The surface this antibody Fv covers is a short helix and the loops on either side of it, on a DUF2267 domain-containing protein from Siculibacillus lacustris. Aspartates cluster at the start of the helix, alanines line its exposed face, and an arginine projects from the preceding loop. All the structures and binding effects we discuss are model predictions, so experiments might tell a different story.

Here is the target: MTLPRDYVRAFQDFEQFLGDLKDSTLLATHNVAYAETRAVLHVFRRRLTAEQGLAFATVLPPLLRALFVEDWPIGAPVARFGDPDDLAAEVAAEREPHNVAPSSAIADVAATLRRHVDRVALDQVLAALPDGARAYWRA

And here is the starting Fv: VH: QVQLVQSGAELKKPGSSVKVSCKASGYIISNYITNWVKQAPGQGLEWIGRIFALKDSIHYNQDFKDKATLTVDKSTNTAYMELSSLRSEDTAVYYCARTLPADMHDWGQGTLVTVSS VL: DIQMTQSPSTLSASVGDRVTITCKASENIDNYLSWYQQKPGKAPKLLIYGASTLHTGVPSRFSGSGSGTDFTLTISSLQPDDFATYYCGQSKSVLRTFGQGTKVEVK

Predicted structure:
């Protein structure tokens, strides 16, 4: 089976991201790393309008971008950033009731993201987003 | 279905202590922030404090930091508030409430604690 | 601590009236303001969060407005079920605080 080169590269980049997150934080599996990444991305996107979310998505690798926009309820009220405990609790709630996210989940994903994206581009996009966006992604 | 069920009414003497329970169903209590709120007879709502067991984070209203102790038992999915050195002014209904995302979204039914000699 | 001041403390109204309750914060709380309804013998119930967003299942006759320090809850046409006590609460600070409450009672 032959796939377009861009899709092969996108899959490899995604696997490298999840592997890095898993290995650097001693998570048990790629599935746990995937669920944690999804939760951190989706909690963040609730603080953005659709236009702001698309601006942020431009710096993401292709499959992280797909994950970021997955199941987005466009038109839902935009949330404000809470304190770090409020954000951590919201990330934990995105996991199923039987799974517990690490208390460091946001920082772990942020550190991993900064190793896998153009950091200058990321910081430029975050500067144009609501207050709290830069702090969310600070490793 | 998300639900918070609190322990029953308590009649206590001054100087004693009481431990009020708040059992969660439909979610894992340690993954959320649980608040405690006091309402004295005929009075408004007064925030006591909150506990986030996932991060071992507890915050108290200054007026309650020597009165209330907040804990969570993960094995029974239950939050607790202990009030010490009870006085007549501690007579109130006490509520637990879950924060979601930043607001007190889900409330327990309340527990009446009566302190009388 | 962020102090929350509601007015009026008590409001007499009839079914069909437009009711307005105000809440003032001692410092800027952006839109971290919620409104709660409480009936006698019952727990408070979330009505509005983020200053203006109706919680699921809340009738559209309820609305909230304001930002910063000055906030308003409005009931456009009071119904019999709306006679209750209303509280504002701020969530800008980890240390939550409530207004002292506004009792809406039958005129």
């Amino acid at each position: 089976m032959t796939l377009p080169r861009d899709y092969v590269r996108a899959f490899q980049d995604f696997e490298q991201f999840l592997g890095d997150l898993k290995d650097s934080t001693l998570l048990a599996t790629h599935n746990v790393a995937y669920a944690e990444t999804r939760a951190v991305l989706h909690v963040f996107r609730r603080r953005l309008t659709a236009e702001q979310g698309l601006a942020f998505a431009t710096v993401l690798p292709p499959l992280l971008r797909a994950l970021f926009v997955e199941d987005w309820p466009i038109g839902a009220p935009v949330a404000r950033f809470g304190d770090p405990d409020d954000l951590a609790a919201e990330v934990a709630a995105e996991r199923e009731p039987h799974n517990v996210a690490p208390s460091s989940a946001i920082a772990d994903v942020a550190a991993t993201l900064r190793r896998h994206v153009d950091r200058v581009a990321l910081d430029q996009v975050l500067a144009a987003l609501p207050d709290g966006a830069r702090a969310y992604w600070r490793a | 279905q998300v639900q918070l069920v609190q322990s029953g009414a308590e009649l206590k003497k001054p100087g004693s202590s009481v431990k009020v329970s708040c059992k969660a169903s439909g979610y894992i209590i340690s993954n959320y922030i649980t608040n405690w709120v006091k309402q004295a007879p005929g009075q408004g709502l007064e925030w006591i404090g909150r506990i986030f067991a996932l991060k071992d984070s507890i915050h108290y209203n200054q007026d309650f930091k020597d009165k209330a102790t907040l804990t969570v038992d993960k094995s029974t999915n239950t939050a607790y508030m202990e009030l010490s050195s009870l006085r007549s002014e501690d007579t109130a209904v006490y509520y637990c409430a879950r924060t979601l995302p930043a607001d007190m979204h889900d409330w327990g039914q309340g527990t009446l604690v009566t302190v009388s000699s | 601590d962020i102090q929350m001041t509601q007015s009026p403390s008590t409001l007499s109204a009839s079914v069909g009236d437009r009711v307005t309750i105000t809440c003032k914060a001692s410092e800027n709380i952006d839109n971290y303001l919620s409104w709660y309804q409480q009936k006698p013998g019952k727990a408070p119930k979330l009505l509005i969060y983020g200053a203006s967003t109706l919680h699921t299942g809340v009738p559209s006759r309820f609305s909230g407005s304001g930002s910063g320090t000055d906030f308003t809850l409005t009931i456009s046409s009071l119904q019999p079920d709306d006679f209750a006590t209303y509280y504002c609460g701020q969530s800008k600070s980890v240390l939550r605080t409530f207004g002292q409450g506004t009792k809406v009672e039958v005129k």

Numbering runs sequentially along each chain rather than following an antibody scheme. Binder residues carry a VH or VL label, and we compare each variant with the parent sequence, meaning the best design so far.

## VH N31M

Our model estimates that VH N31M greatly diminishes binding. In the parent sequence, this CDR-H1 asparagine rests against target A92. Methionine is longer, more flexible and nonpolar, which might seem reasonable beside an alanine. But the variant cannot be placed reliably on the target, so we have no new contacts to explain the loss.

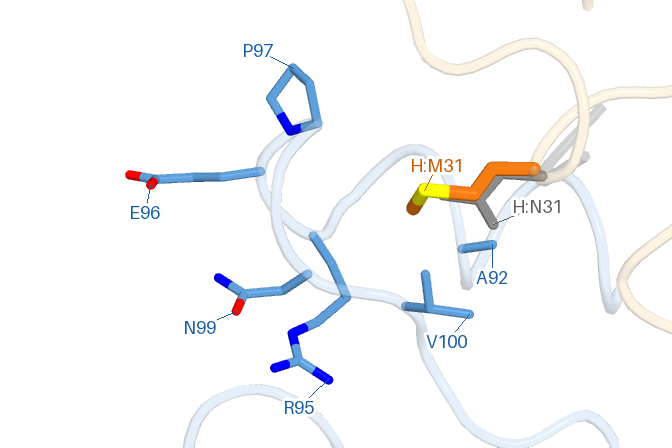
VH N31M is overlaid on the earlier pose near target A92, E96 and V100, with the old side chain gray, the new one orange and target residues blue. In every panel, a dashed line is a polar contact in that particular model; only those that persist from model to model count as bonds in the text.

## VH N31H/L54F

The computed binding call for VH N31H/L54F is a large loss. The original residues touch target A92 and, from CDR-H2, target S103. Both substitutions put rings next to small side chains, so crowding is plausible. With the binding geometry now uncertain, we cannot tell which is responsible.

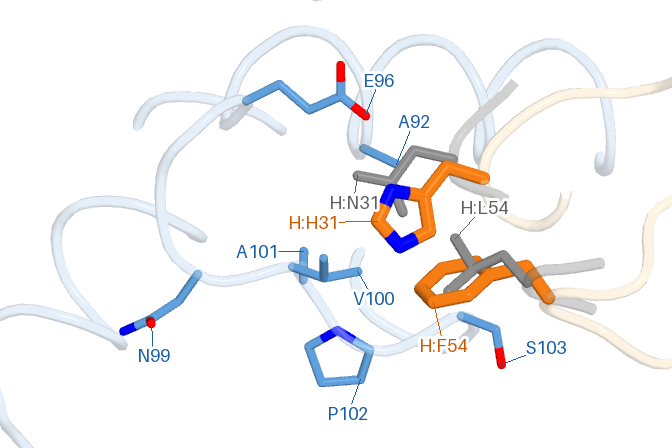
VH N31H/L54F is shown with target A92, V100 and S103.

## VH S57N with VL V94K

With VH S57N and VL V94K applied, predicted binding is sharply reduced. VH S57 donates a hydrogen bond to target D85, while VL V94, in CDR-L3, leans on target D83. Asparagine can also donate a hydrogen bond, and lysine should suit an acidic patch, yet no dependable complex emerges. Perhaps the longer side chains fit poorly here, whatever their chemistry.

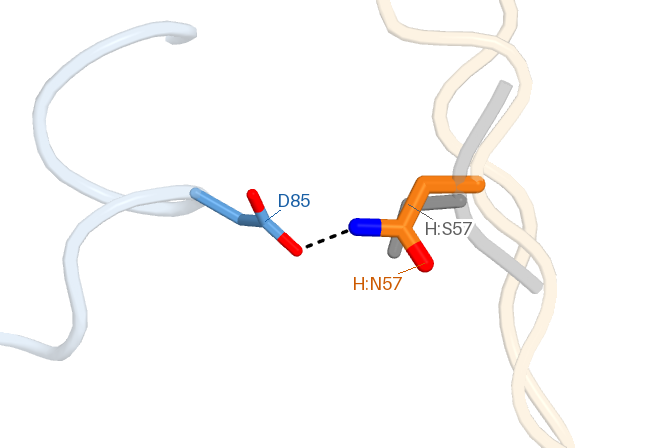
VH S57N is shown beside target D85.

## VH F52M with VL Y32D

If we introduce VH F52M and VL Y32D, we expect much looser binding. VH F52 lies across target D85, A88 and A89 on the helix. VL Y32, in CDR-L1, covers target R80 and F81 and hydrogen-bonds to the backbone of the latter. The variant gives up both broad rings and has no trustworthy pose. An aspartate could in principle pair with target R80, but we see no sign of compensation.

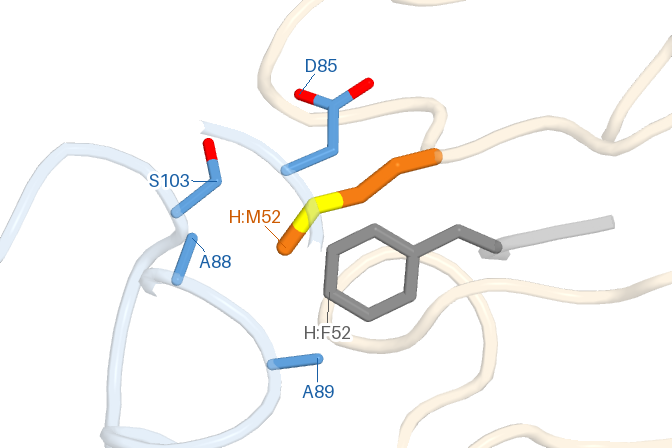
VH F52M is shown with target D85, A88, A89 and S103.

## VL Y49M/T53Y

Our model estimates that VL Y49M/T53Y weakens binding substantially. VL Y49 is a framework residue without a consistent target contact, and VL T53, in CDR-L2, meets target P77. Tyrosine often stacks well on proline, but the model cannot settle on a complex. Either the bulkier loop residue or the altered framework could be the cause.

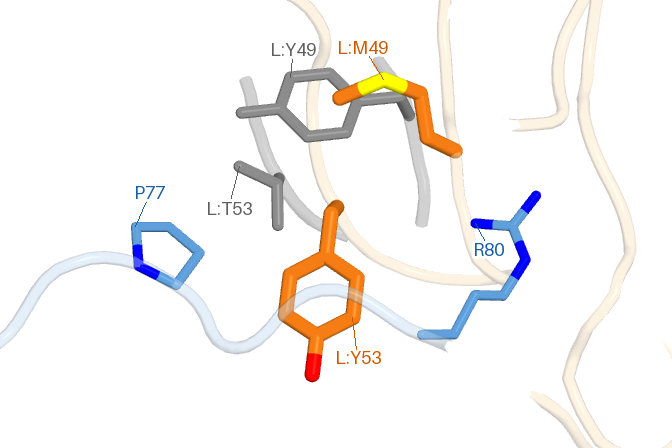
VL Y49M/T53Y is shown with target P77 and R80.

## VH N31I

The predicted binding call for VH N31I is a gain. Where asparagine touched target A92, isoleucine also reaches target E96 and V100, bridging the helix and the following loop. Remember that methionine, also nonpolar, fared badly here, as did the pair containing histidine. We can infer that this spot favors a compact, branched hydrophobic shape. This variant becomes the parent sequence.

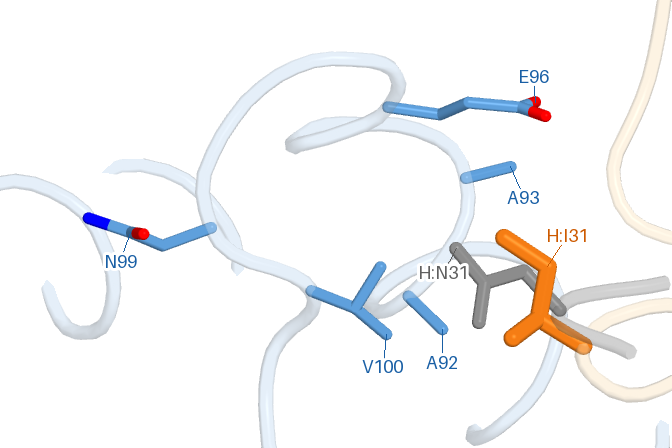
VH N31I is shown with target A92, A93, E96 and V100.

## VH K55R

With VH K55R applied, modelled binding is more or less maintained. The CDR-H2 lysine forms a salt bridge with target D85 and touches target S103. Arginine preserves both interactions and adds target A88, while VL T53 loses contact with target P77. Either positive side chain appears to serve, and we keep the lysine.

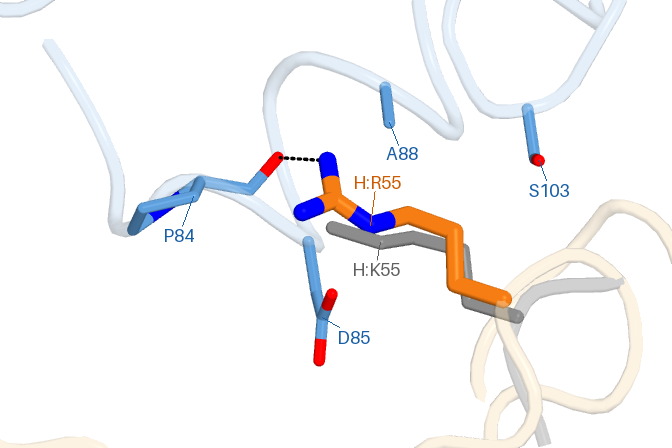
VH K55R is shown with target D85, A88 and S103.

## VH I33V with VL Y32N

If we introduce VH I33V and VL Y32N, the prediction is far looser binding. In the current parent sequence, VH I33 sits against target D85, D86 and A89, and VL Y32 against target R80. Both side chains shrink, and the variant's placement becomes unreliable. This is another large loss involving VL Y32, which suggests its ring matters, though each time a second substitution came along.

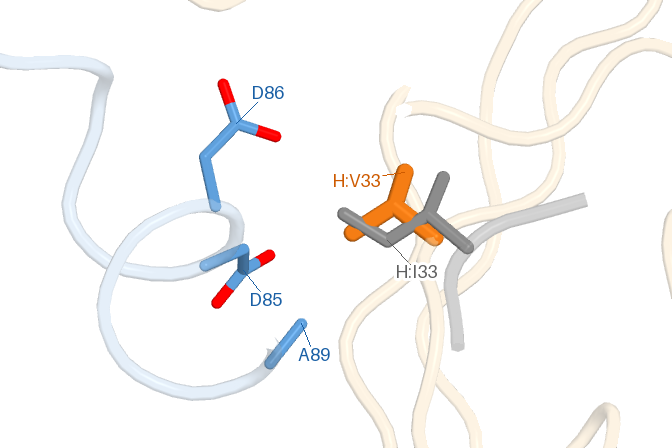
VH I33V is shown with target D85, D86 and A89.

## VH R50E

Our model estimates that VH R50E severely diminishes binding. This CDR-H2 arginine makes salt bridges with target D83 and D86. Glutamate cannot make those bridges and brings negative charge to an already acidic cluster. The model finds no convincing complex, and repulsion is the natural inference.

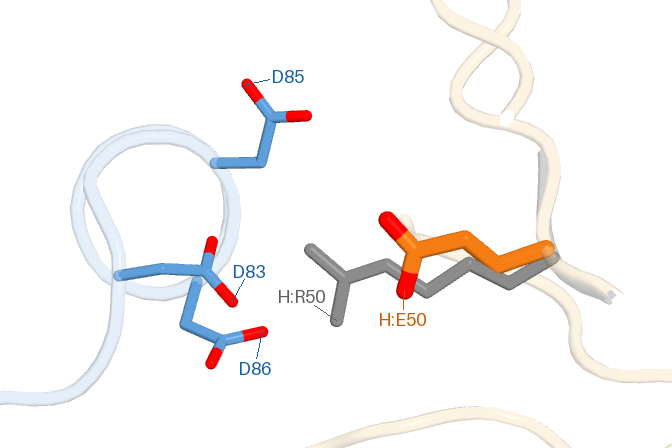
VH R50E is overlaid on the earlier pose beside target D83, D85 and D86.

## VL N31Y

The modelled binding call for VL N31Y is a large loss. This CDR-L1 asparagine only grazes target R80, whereas tyrosine settles against it. An aromatic ring beside arginine is often favorable, so the contacts do not explain the result.

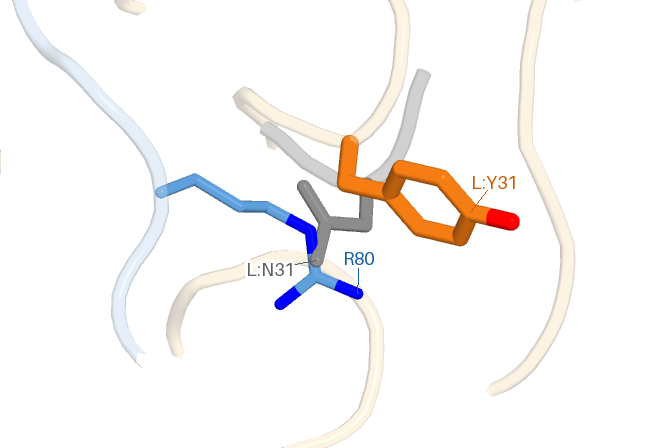
VL N31Y is shown beside target R80.

## VL N31I

With VL N31I applied, binding is predicted to be reduced. Isoleucine, too, presses more closely on target R80 than asparagine does. Meanwhile, VH D103 loses its salt bridge with that arginine, and VL R96 loses its bridge with target D83. Taken with the tyrosine result, this suggests that extra bulk here disturbs the polar arrangement around target R80. The asparagine stays.

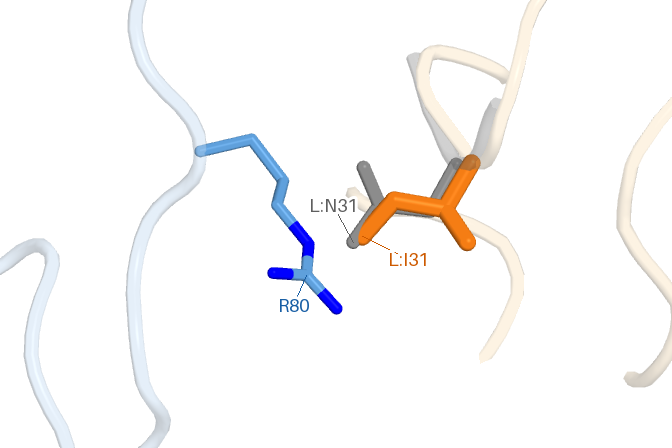
VL N31I is shown beside target R80.

## VH Y32H

If we introduce VH Y32H, we expect much tighter binding. The CDR-H1 tyrosine touches target A93 and hydrogen-bonds to target E96. Histidine keeps the hydrogen bond, and neighboring VH I31 takes over the contact with target A93, although VH I33 loses target D86. The smaller ring may let the loop sit more snugly on the helix, but these modest shifts do not fully explain so large a gain. We carry this variant forward as the parent sequence.

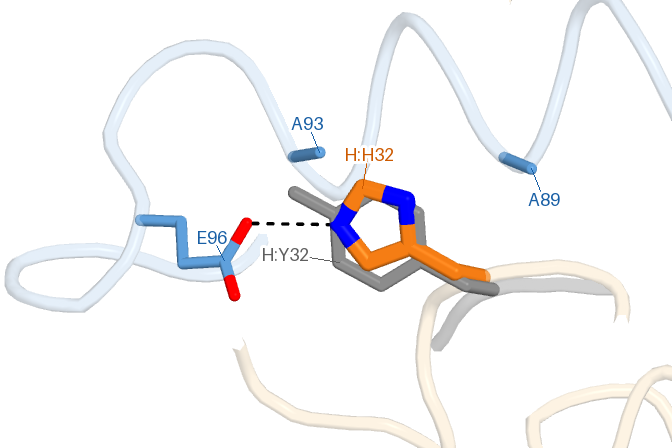
VH Y32H is shown with target A89, A93 and E96.

## VH Y27I/L54D

Our model estimates that VH Y27I/L54D diminishes binding. In CDR-H1, isoleucine makes firmer contact with target E96 than the tyrosine did. Aspartate trades the leucine's packing against target S103 for a hydrogen bond to its backbone, and VH I31 slips off target A93. That lost packing, or the added negative charge near an acidic surface, may outweigh the new interactions. We cannot separate the two substitutions, and we keep neither.

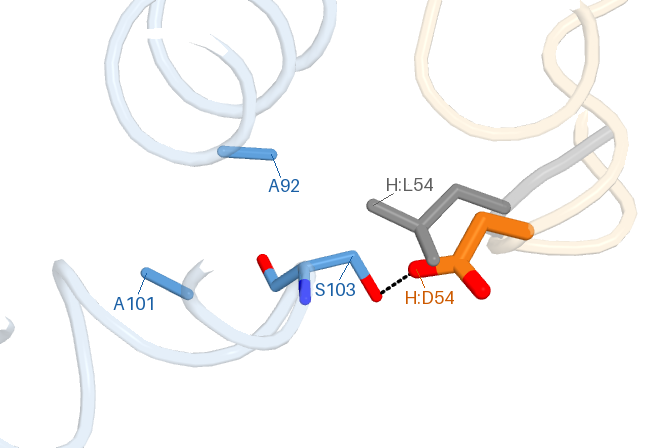
VH L54D is shown with target A92, A101 and S103.

## VH L100I/A102L

The computed binding call for VH L100I/A102L is a gain. Both positions lie in CDR-H3, and VH 100 makes no stable target contact as either residue. At VH 102, alanine only brushes target R80 and D86, while leucine fills in against both and against target G82. VH I33 regains target D86, though VL R96 loses its salt bridge with target D83. Better filling beside the glycine is a plausible explanation, but the leucine was never tested alone. We keep both substitutions.

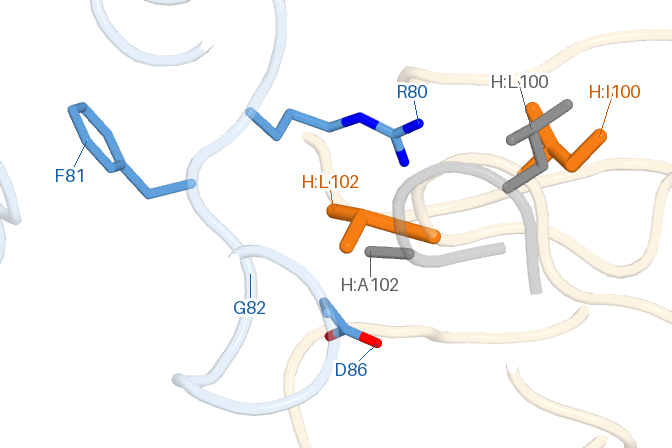
VH L100I/A102L is shown with target R80, F81, G82 and D86.

## What the target asks of a binder

The best design overall carries VH N31I/Y32H/L100I/A102L and an unchanged VL. Its modelled interface is confident, and its predicted binding is far better than at the start.

Here is its sequence: VH: QVQLVQSGAELKKPGSSVKVSCKASGYIISIHITNWVKQAPGQGLEWIGRIFALKDSIHYNQDFKDKATLTVDKSTNTAYMELSSLRSEDTAVYYCARTIPLDMHDWGQGTLVTVSS VL: DIQMTQSPSTLSASVGDRVTITCKASENIDNYLSWYQQKPGKAPKLLIYGASTLHTGVPSRFSGSGSGTDFTLTISSLQPDDFATYYCGQSKSVLRTFGQGTKVEVK

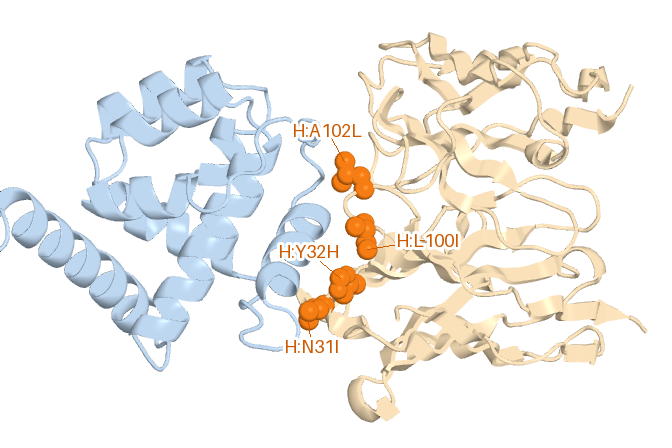
The final complex is shown with the target pale blue, the binder pale orange and the side chains that differ from the start as orange spheres.

The predictions favor positive charge facing target D83, D85 and D86. That means arginine at VH 50, lysine or arginine at VH 55, and VL R96, with VH S57 supplying a hydrogen bond. Along the helix's alanine face, they favor well-fitted hydrophobic side chains: VH F52, VH I33 and the branched VH I31. Beside target E96, histidine at VH 32 is preferred to tyrosine.

Around target R80, the favored design combines a salt bridge from VH D103, a hydrogen bond from VL S91, the ring of VL Y32 and packing from VH L102. The predictions argue against negative charge at VH 50, methionine at VH 31, bulky replacements for VL N31 and, less certainly, removing the aromatic rings of VH F52 or VL Y32. On this surface, an added contact seems worthwhile only when it suits the packing and charge pairs around it.